Antibody variants against a GntR family transcriptional regulator

The target is a GntR family transcriptional regulator from Pseudomonadota, possibly a single domain: MFDIQPSSPTPIYRQVIDQVRRLVAGGQLRACDELPSVRSVAERHAINPMTVSKAYSLLEAEGLLTRRRGVGMAVAEGARPAHPPSDRLALLQPALDAAAQQAAQLGLPRETVLQAFDTALRALLTDPKSTP

The starting antibody Fv, with each chain numbered sequentially: VH: QVQLTESGPGLVAPSQSLSITCTVSGFSLTDLNVHWVRQPPGKGLEWLVVIITDGSAFYNSALKSRLSISKDNSKSQVFLKMNSLQTDDTAMYYCARLTRGAYWGQGTTLTVSS VL: DIELTQSPATLSVTPGDSVSLSCRASQSISDALHWYQQKSHESPRLLIKYASELESGIPSRFSGSGSGTDFTLSINSVETEDFGMYFCQQFLELPWTFGGGTKLEIK

Here is the predicted structure of the unmutated complex.
Amino acid sequence: MFDIQPSSPTPIYRQVIDQVRRLVAGGQLRACDELPSVRSVAERHAINPMTVSKAYSLLEAEGLLTRRRGVGMAVAEGARPAHPPSDRLALLQPALDAAAQQAAQLGLPRETVLQAFDTALRALLTDPKSTP
Amino acid sequence: QVQLTESGPGLVAPSQSLSITCTVSGFSLTDLNVHWVRQPPGKGLEWLVVIITDGSAFYNSALKSRLSISKDNSKSQVFLKMNSLQTDDTAMYYCARLTRGAYWGQGTTLTVSS
Amino acid sequence: DIELTQSPATLSVTPGDSVSLSCRASQSISDALHWYQQKSHESPRLLIKYASELESGIPSRFSGSGSGTDFTLSINSVETEDFGMYFCQQFLELPWTFGGGTKLEIK
């Protein structure tokens, strides 16, 4: 579920928070969906379970997650449906701006950068699903 | 029906401590969070702290050194403490449930004065 | 911290007028914004959630719009009961913050 980068300047608990927010905004996590346990995330990514717990607790405090008795963390019952594409794009925009600035500093041709990004997207995105 | 009710000392001298109780009904403190928000007379609202279901808390960083929060789930009570009171701590203090709706207590006035 | 700036500070109108109140966030908060009404000696009352969703029991003359950094509360045909303070609140991330308020008063 998570892609954790320990060498990133972004603190790990912030990475978890931001990824949960994106998954909910994109509709991949929906109301009442359960999150993986703190322990399983910490073991899978070889990180301190207190860091995962901090992220989950902060998301609970902000109202995006709720604790389910005997189960763990889940997306809150009143969570909105997936956000419109324009709102979802706004969540991506800071990363796009940072990459564009770095590409300009590296002197990369525009088409080289666009094709590199297209390749990265194809590696991560599945084909659009057929109608269910 | 969801209700929250604050009770506090009303008048406190500077440098003393505040202790306010929020009593809730219509929901369980093991299920939903409780926030504290204050409002100085004639001014806007300032968020202070939230206590979440497991008893962990997240504080407004400007006030963190002076604030503490705890709760008793079985009594449906949340306790706010603030130390080193000054006259600019004079305000209406609200407890609120701000998830799955917005439910505010009626507030309790704190006056910090000699 | 995410700052919310409300304008105008005071809005003087006659009942029956239509008005718009502005709230601007210091950074994008998507639609994570609530609007509250507060009358003298009362607790805040939720009017609009998620920038545009009317809370149950709130008259339809209230509406909200906006996303990102710029938000508007609109009141169509102000009634005498609408006079009071209006606050926006962001709930994207802690600390939750409120705007300074707009006072809606009778001209």

All structures and binding effects here are computed predictions, not measurements.

1. Heavy T53 hydrogen-bonds to and packs on target E60, and light Y50 rests on target R80. What does heavy T53S + light Y50T do to predicted affinity? It raises it, and this variant becomes the working design. The serine holds E60 and adds a hydrogen bond to target R67, while light T50 makes no steady contact. Heavy R100 gains a bond to the target's G78 backbone. Neither replacement can be credited alone.

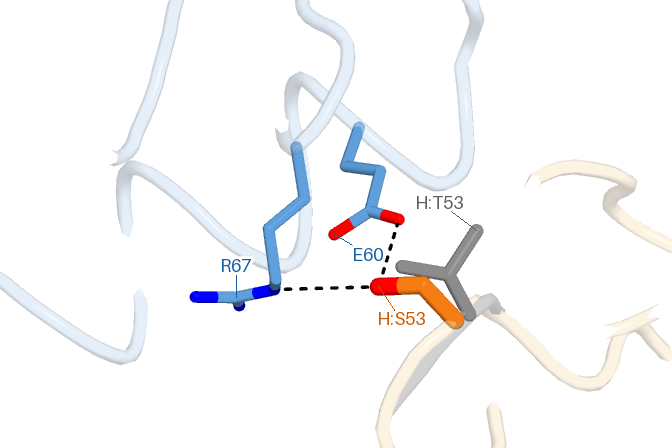
Heavy T53S beside target E60 and R67, with the old side chain gray, the new one orange and the target blue. Throughout, dashed lines are the polar contacts of just the one model drawn; the description keeps to bonds found in a majority of the models.

2. Heavy S53 bonds to target E60 and R67, heavy F58 packs on target S57, L58 and A61, and light S30 bonds to target H83. Can you order heavy S53T + heavy F58Y + light S30G without worry? No, predicted binding drops sharply. The tyrosine adds a hydrogen bond, but heavy 53 loses its backbone bond to E60, glycine gives up H83, and heavy R100 releases target G78. These losses may outweigh the gain.

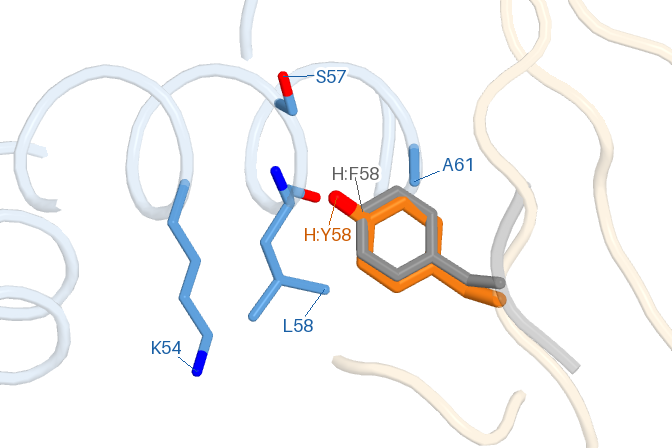
Heavy F58Y with target K54, S57, L58 and A61.

3. Light S30 bonds to target H83, while light E93 only grazes target R14, R21 and E62. Is light S30G + light E93D predicted to bind worse than the working design? Yes, far worse. The aspartate forms a salt bridge with R14, but the pose shifts, the H83 bond disappears and light L94 leaves E62. One new charge pair seems poor compensation.

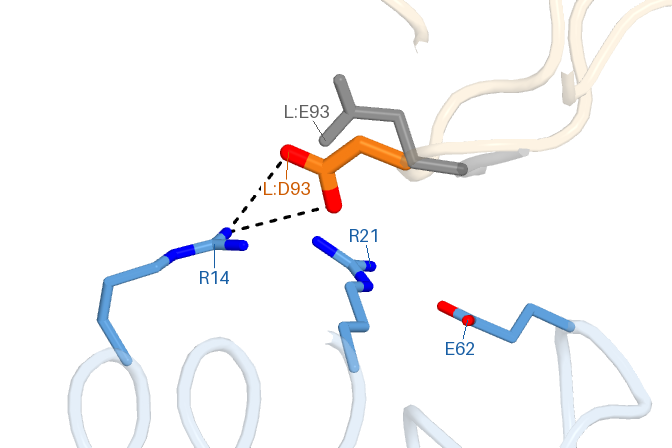
Light E93D with target R14, R21 and E62.

4. Light L94 packs on target A61 and E62, and its backbone bonds to E62. Is binding predicted to be better with light L94T? No, much worse. Threonine merely brushes target L58, and heavy F58 also loses A61. The shorter, more polar side chain probably cannot fill leucine's place against this helix.

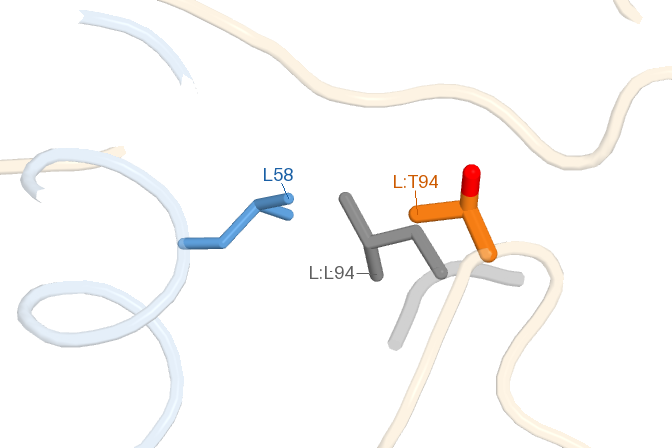
Light L94T near target L58, with the old binder laid onto the new pose.

5. Heavy N33 bonds to the backbone of target E60, and light W96 packs on target E62. What does heavy N33W + light W96G do to predicted affinity? It lowers it greatly, and no reliable pose emerges. Added bulk may crowd one site while glycine hollows out the other.

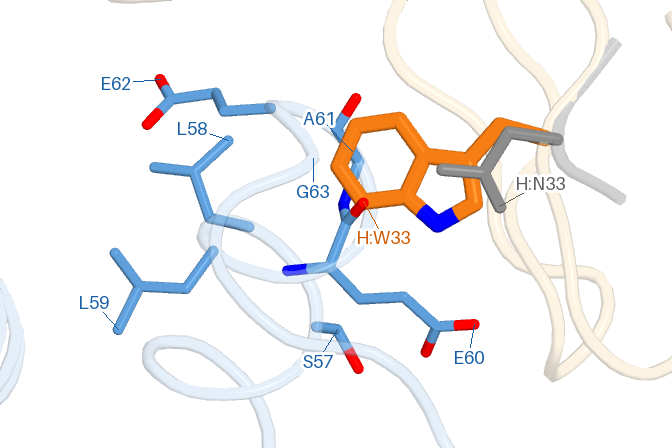
Heavy N33W laid onto the earlier pose, beside target S57 through G63.

6. Heavy N33 holds the target's E60 backbone, and light S30 holds target H83. Is heavy N33T + light S30R safe to order? No, predicted binding falls. Threonine scarcely reaches E60, arginine only skims target A82 and L91, and heavy R100 loses target G78. The missing hydrogen bonds are a plausible cause.

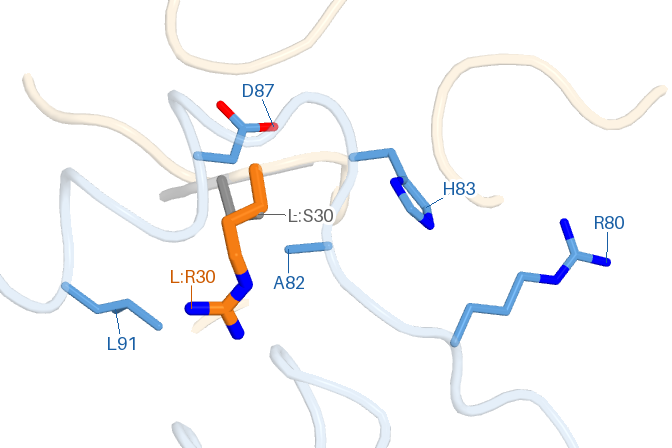
Light S30R with target R80, A82, H83, D87 and L91.

7. Heavy N33, bonded to the target's E60 backbone, now changes alone. Is heavy N33T worse in predicted binding? Yes, it is worse. The E60 bond and heavy R100's bond to target G78 again vanish, although light L92 gains packing on target R21. Threonine seems too short to replace asparagine's bond, and it costs something here even without light S30R.

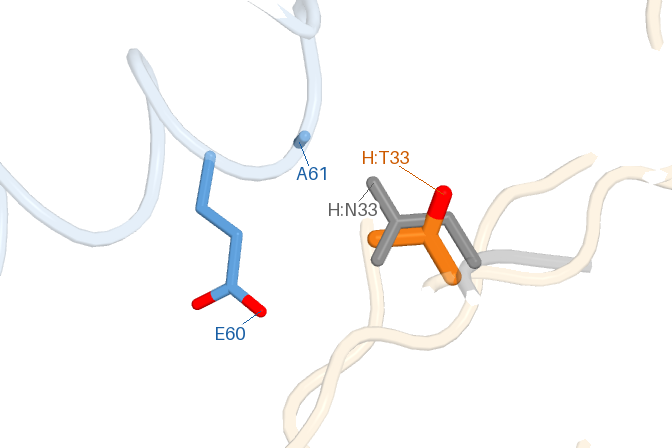
Heavy N33T with target E60 and A61.

8. Heavy T30 has no steady contact, heavy S53 bonds to target E60 and R67, and light D31 packs on and pairs with target R80. Does heavy T30D + heavy S53Q + light D31E give better predicted binding? No, far worse. Heavy D30 stays unengaged and light E31 keeps the salt bridge, but glutamine loses serine's hydrogen bonds. It may be too long for that site, though the other replacements could contribute.

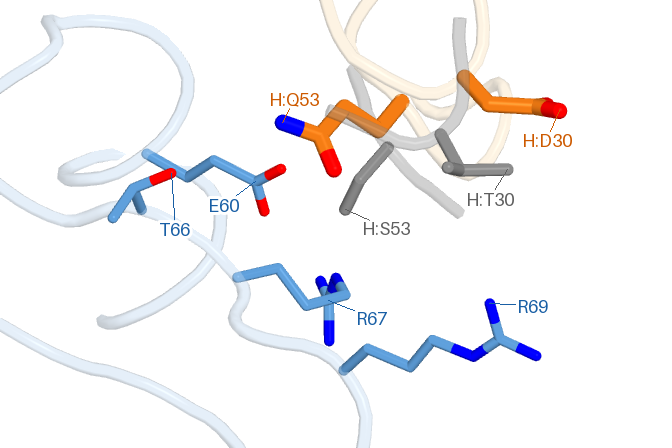
Heavy S53Q and heavy T30D with target E60, T66, R67 and R69.

9. Heavy S53 bonds to target E60 and R67, heavy D54 forms a salt bridge with R67, and light S30 bonds to target H83. How does heavy S53R + heavy D54L + light S30Q affect predicted affinity? It falls steeply, leaving no dependable pose. Removing an acid and adding a positive charge beside R67 could turn attraction into repulsion.

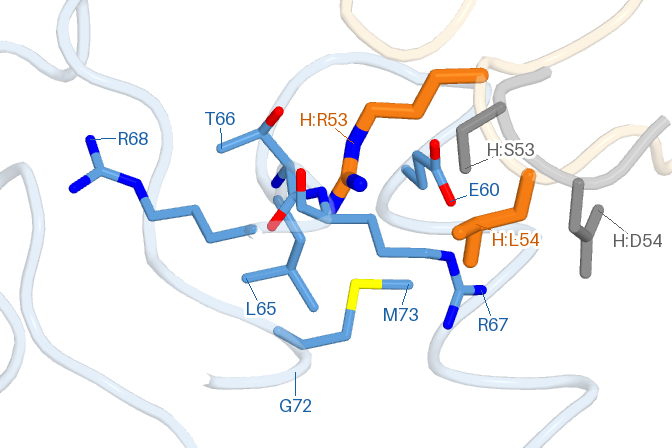
Heavy S53R and heavy D54L laid onto the earlier pose, near target E60, T66, R67 and R68.

10. Light L94 sits against target A61 and E62. Can you order light L94Y and expect binding to hold? No, the predicted loss is large, and the pose becomes uncertain. Tyrosine is probably too bulky. Together with the threonine result, this suggests a site that suits leucine's size and shape.

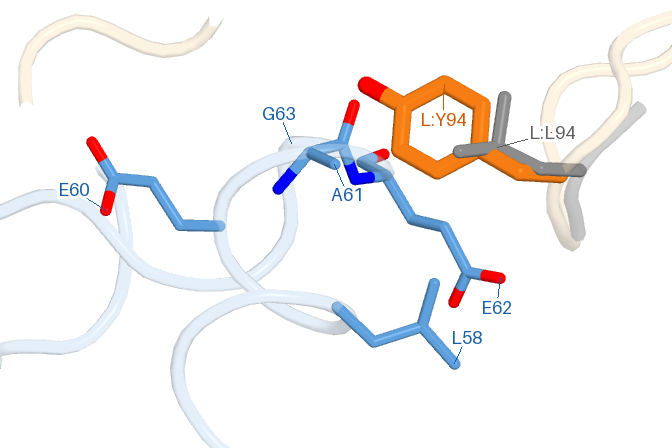
Light L94Y laid onto the earlier pose, with target L58 and E60 through G63.

11. Heavy F58 covers target S57, L58 and A61, heavy R100 contacts target G78 and R80, and light L92 grazes target R21 and E62. Is heavy F58L + heavy R100G + light L92V predicted to bind worse? Yes, much worse, with no convincing pose. Shrinking all three side chains may remove too much contact surface.

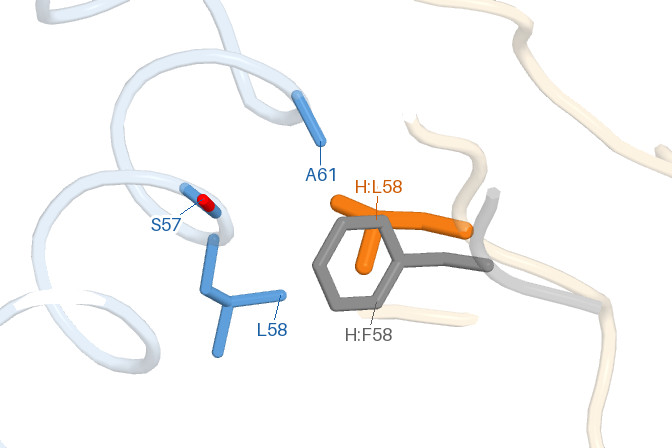
Heavy F58L laid onto the earlier pose, with target S57, L58 and A61.

12. Heavy S53 hydrogen-bonds to target E60 and R67. Does the antibody bind better with heavy S53A? No, it is predicted to bind worse. Alanine makes only faint contact with E60. Since it differs from serine only by lacking the hydroxyl, that group appears to matter between these two charged residues.

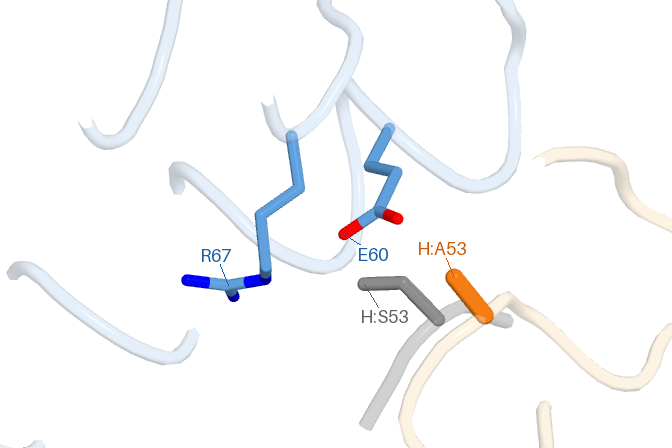
Heavy S53A with target E60 and R67.

13. Light E93 makes only glancing contact with target R14, R21 and E62. What does light E93Y do to predicted affinity? It raises it, and the replacement joins the working design. Tyrosine packs on R21, although light D31 loses its salt bridge with target R80. An aromatic ring can lie along an arginine, and removing an acid near E62 may also help.

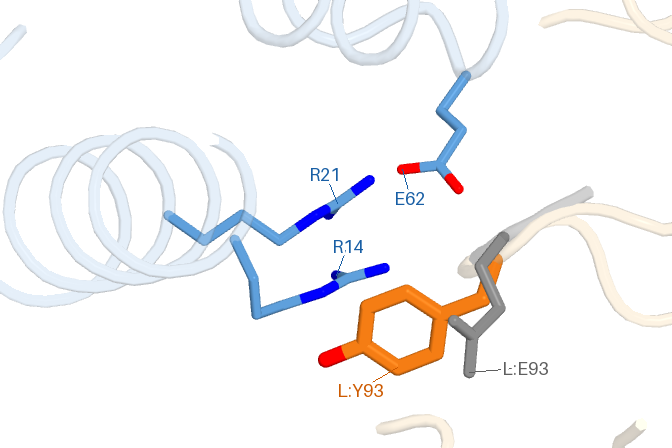
Light E93Y with target R14, R21 and E62.

14. Heavy I52 packs on target S57, E60 and A61, heavy S53 bonds to target E60 and R67, and light L94 rests on target A61 and E62. Is heavy I52Y + heavy S53R + light L94H safe to order? No, predicted binding drops heavily and no trustworthy pose remains. Three larger side chains plausibly overcrowd this surface.

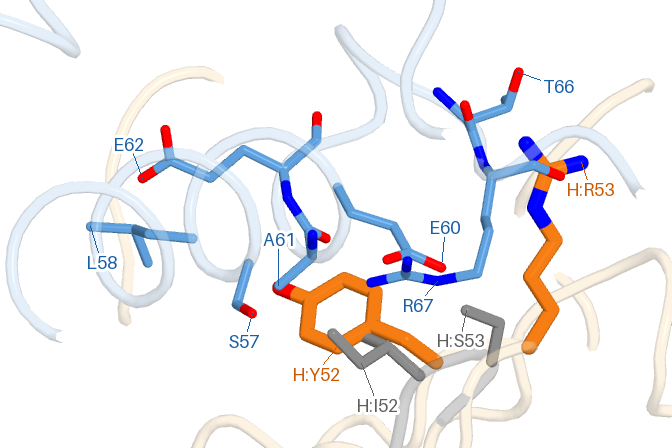
Heavy I52Y and heavy S53R laid onto the earlier pose, near target S57, E60, A61 and R67.

15. Heavy N33 bonds to the target's E60 backbone, light S28 brushes target A90, and light W96 packs on target E62. Is heavy N33T + light S28N + light W96F worse in predicted binding? No, it is better, and all three carry forward. Light N28 bonds to target D87 and packs on D87 and A90. Heavy T33 packs on E60, light F96 keeps E62, and light D31 regains target R80. Heavy N33T hurt on its own earlier, so its companions may outweigh it, or it may fit better in these new surroundings.

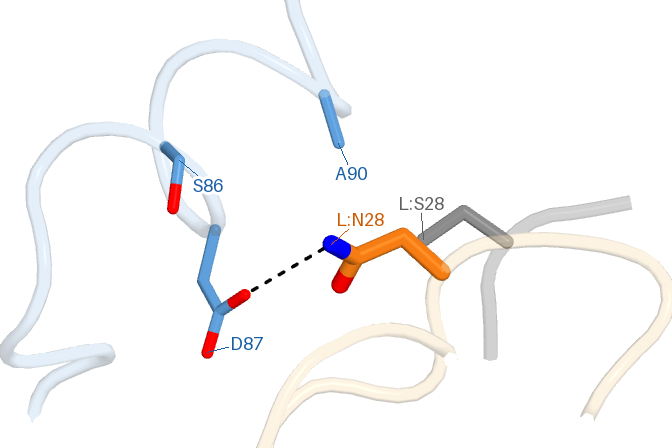
Light S28N with target S86, D87 and A90.

16. Heavy I52 packs on target S57, E60 and A61, and light T50 now hydrogen-bonds to target R80. Does heavy I52T + light T50Y improve predicted binding? No, it weakens it. Heavy T52 keeps only A61, and light Y50 trades the hydrogen bond for packing on R80. New contacts elsewhere, including heavy S56 with target S57, apparently do not compensate.

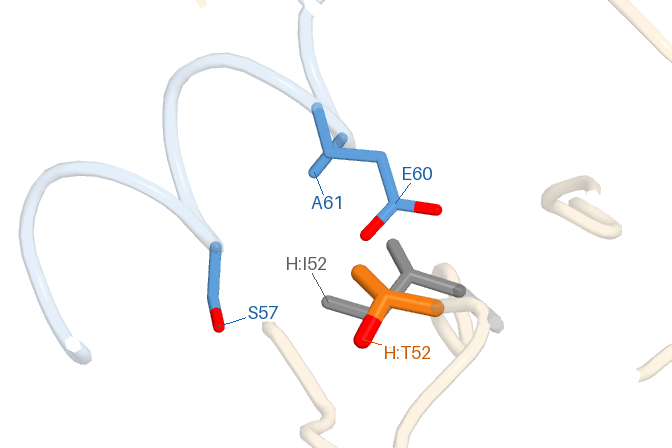
Heavy I52T with target S57, E60 and A61.

The best design is variant 15, carrying heavy N33T + T53S and light S28N + Y50T + E93Y + W96F. It is predicted to bind far better than the start, with a confidently modelled interface: VH: QVQLTESGPGLVAPSQSLSITCTVSGFSLTDLTVHWVRQPPGKGLEWLVVIISDGSAFYNSALKSRLSISKDNSKSQVFLKMNSLQTDDTAMYYCARLTRGAYWGQGTTLTVSS VL: DIELTQSPATLSVTPGDSVSLSCRASQNISDALHWYQQKSHESPRLLIKTASELESGIPSRFSGSGSGTDFTLSINSVETEDFGMYFCQQFLYLPFTFGGGTKLEIK

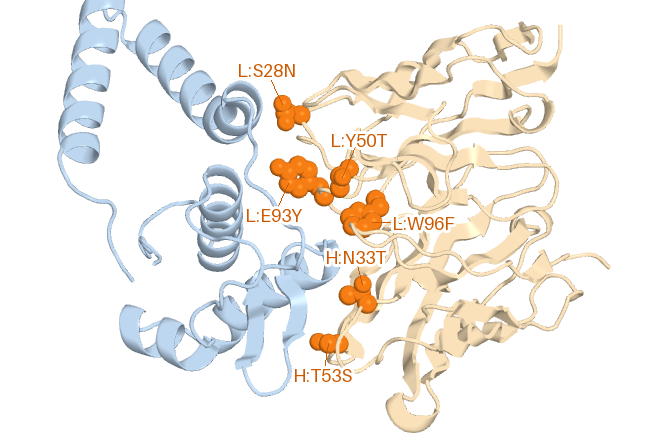
The whole final complex, with the target pale blue, the binder pale orange and the changed side chains as orange spheres.

The predictions favor closely fitted nonpolar side chains against the target's S57 to E62 stretch: isoleucine at heavy 52, phenylalanine at heavy 58, leucine at light 94 and an aromatic ring at light 96. They also favor a small hydroxyl at heavy 53, between target E60 and R67, and tyrosine at light 93, against target R21. Light 94, light 93 and heavy 53 have the clearest support, because each was changed alone.

At the other patch, the preferred design uses polar groups. Light D31, T50 and E53 surround target R80, light N28 and S67 bond to target D87, and heavy R100 holds the target's G78 backbone.

The predictions argue against a smaller polar residue or a bulky ring at light 94, and against removing the hydroxyl at heavy 53. Less directly, they discourage long side chains at heavy 53 and glycine at contact positions. A new salt bridge or hydrogen bond is no assurance of better predicted binding when established contacts are lost with it.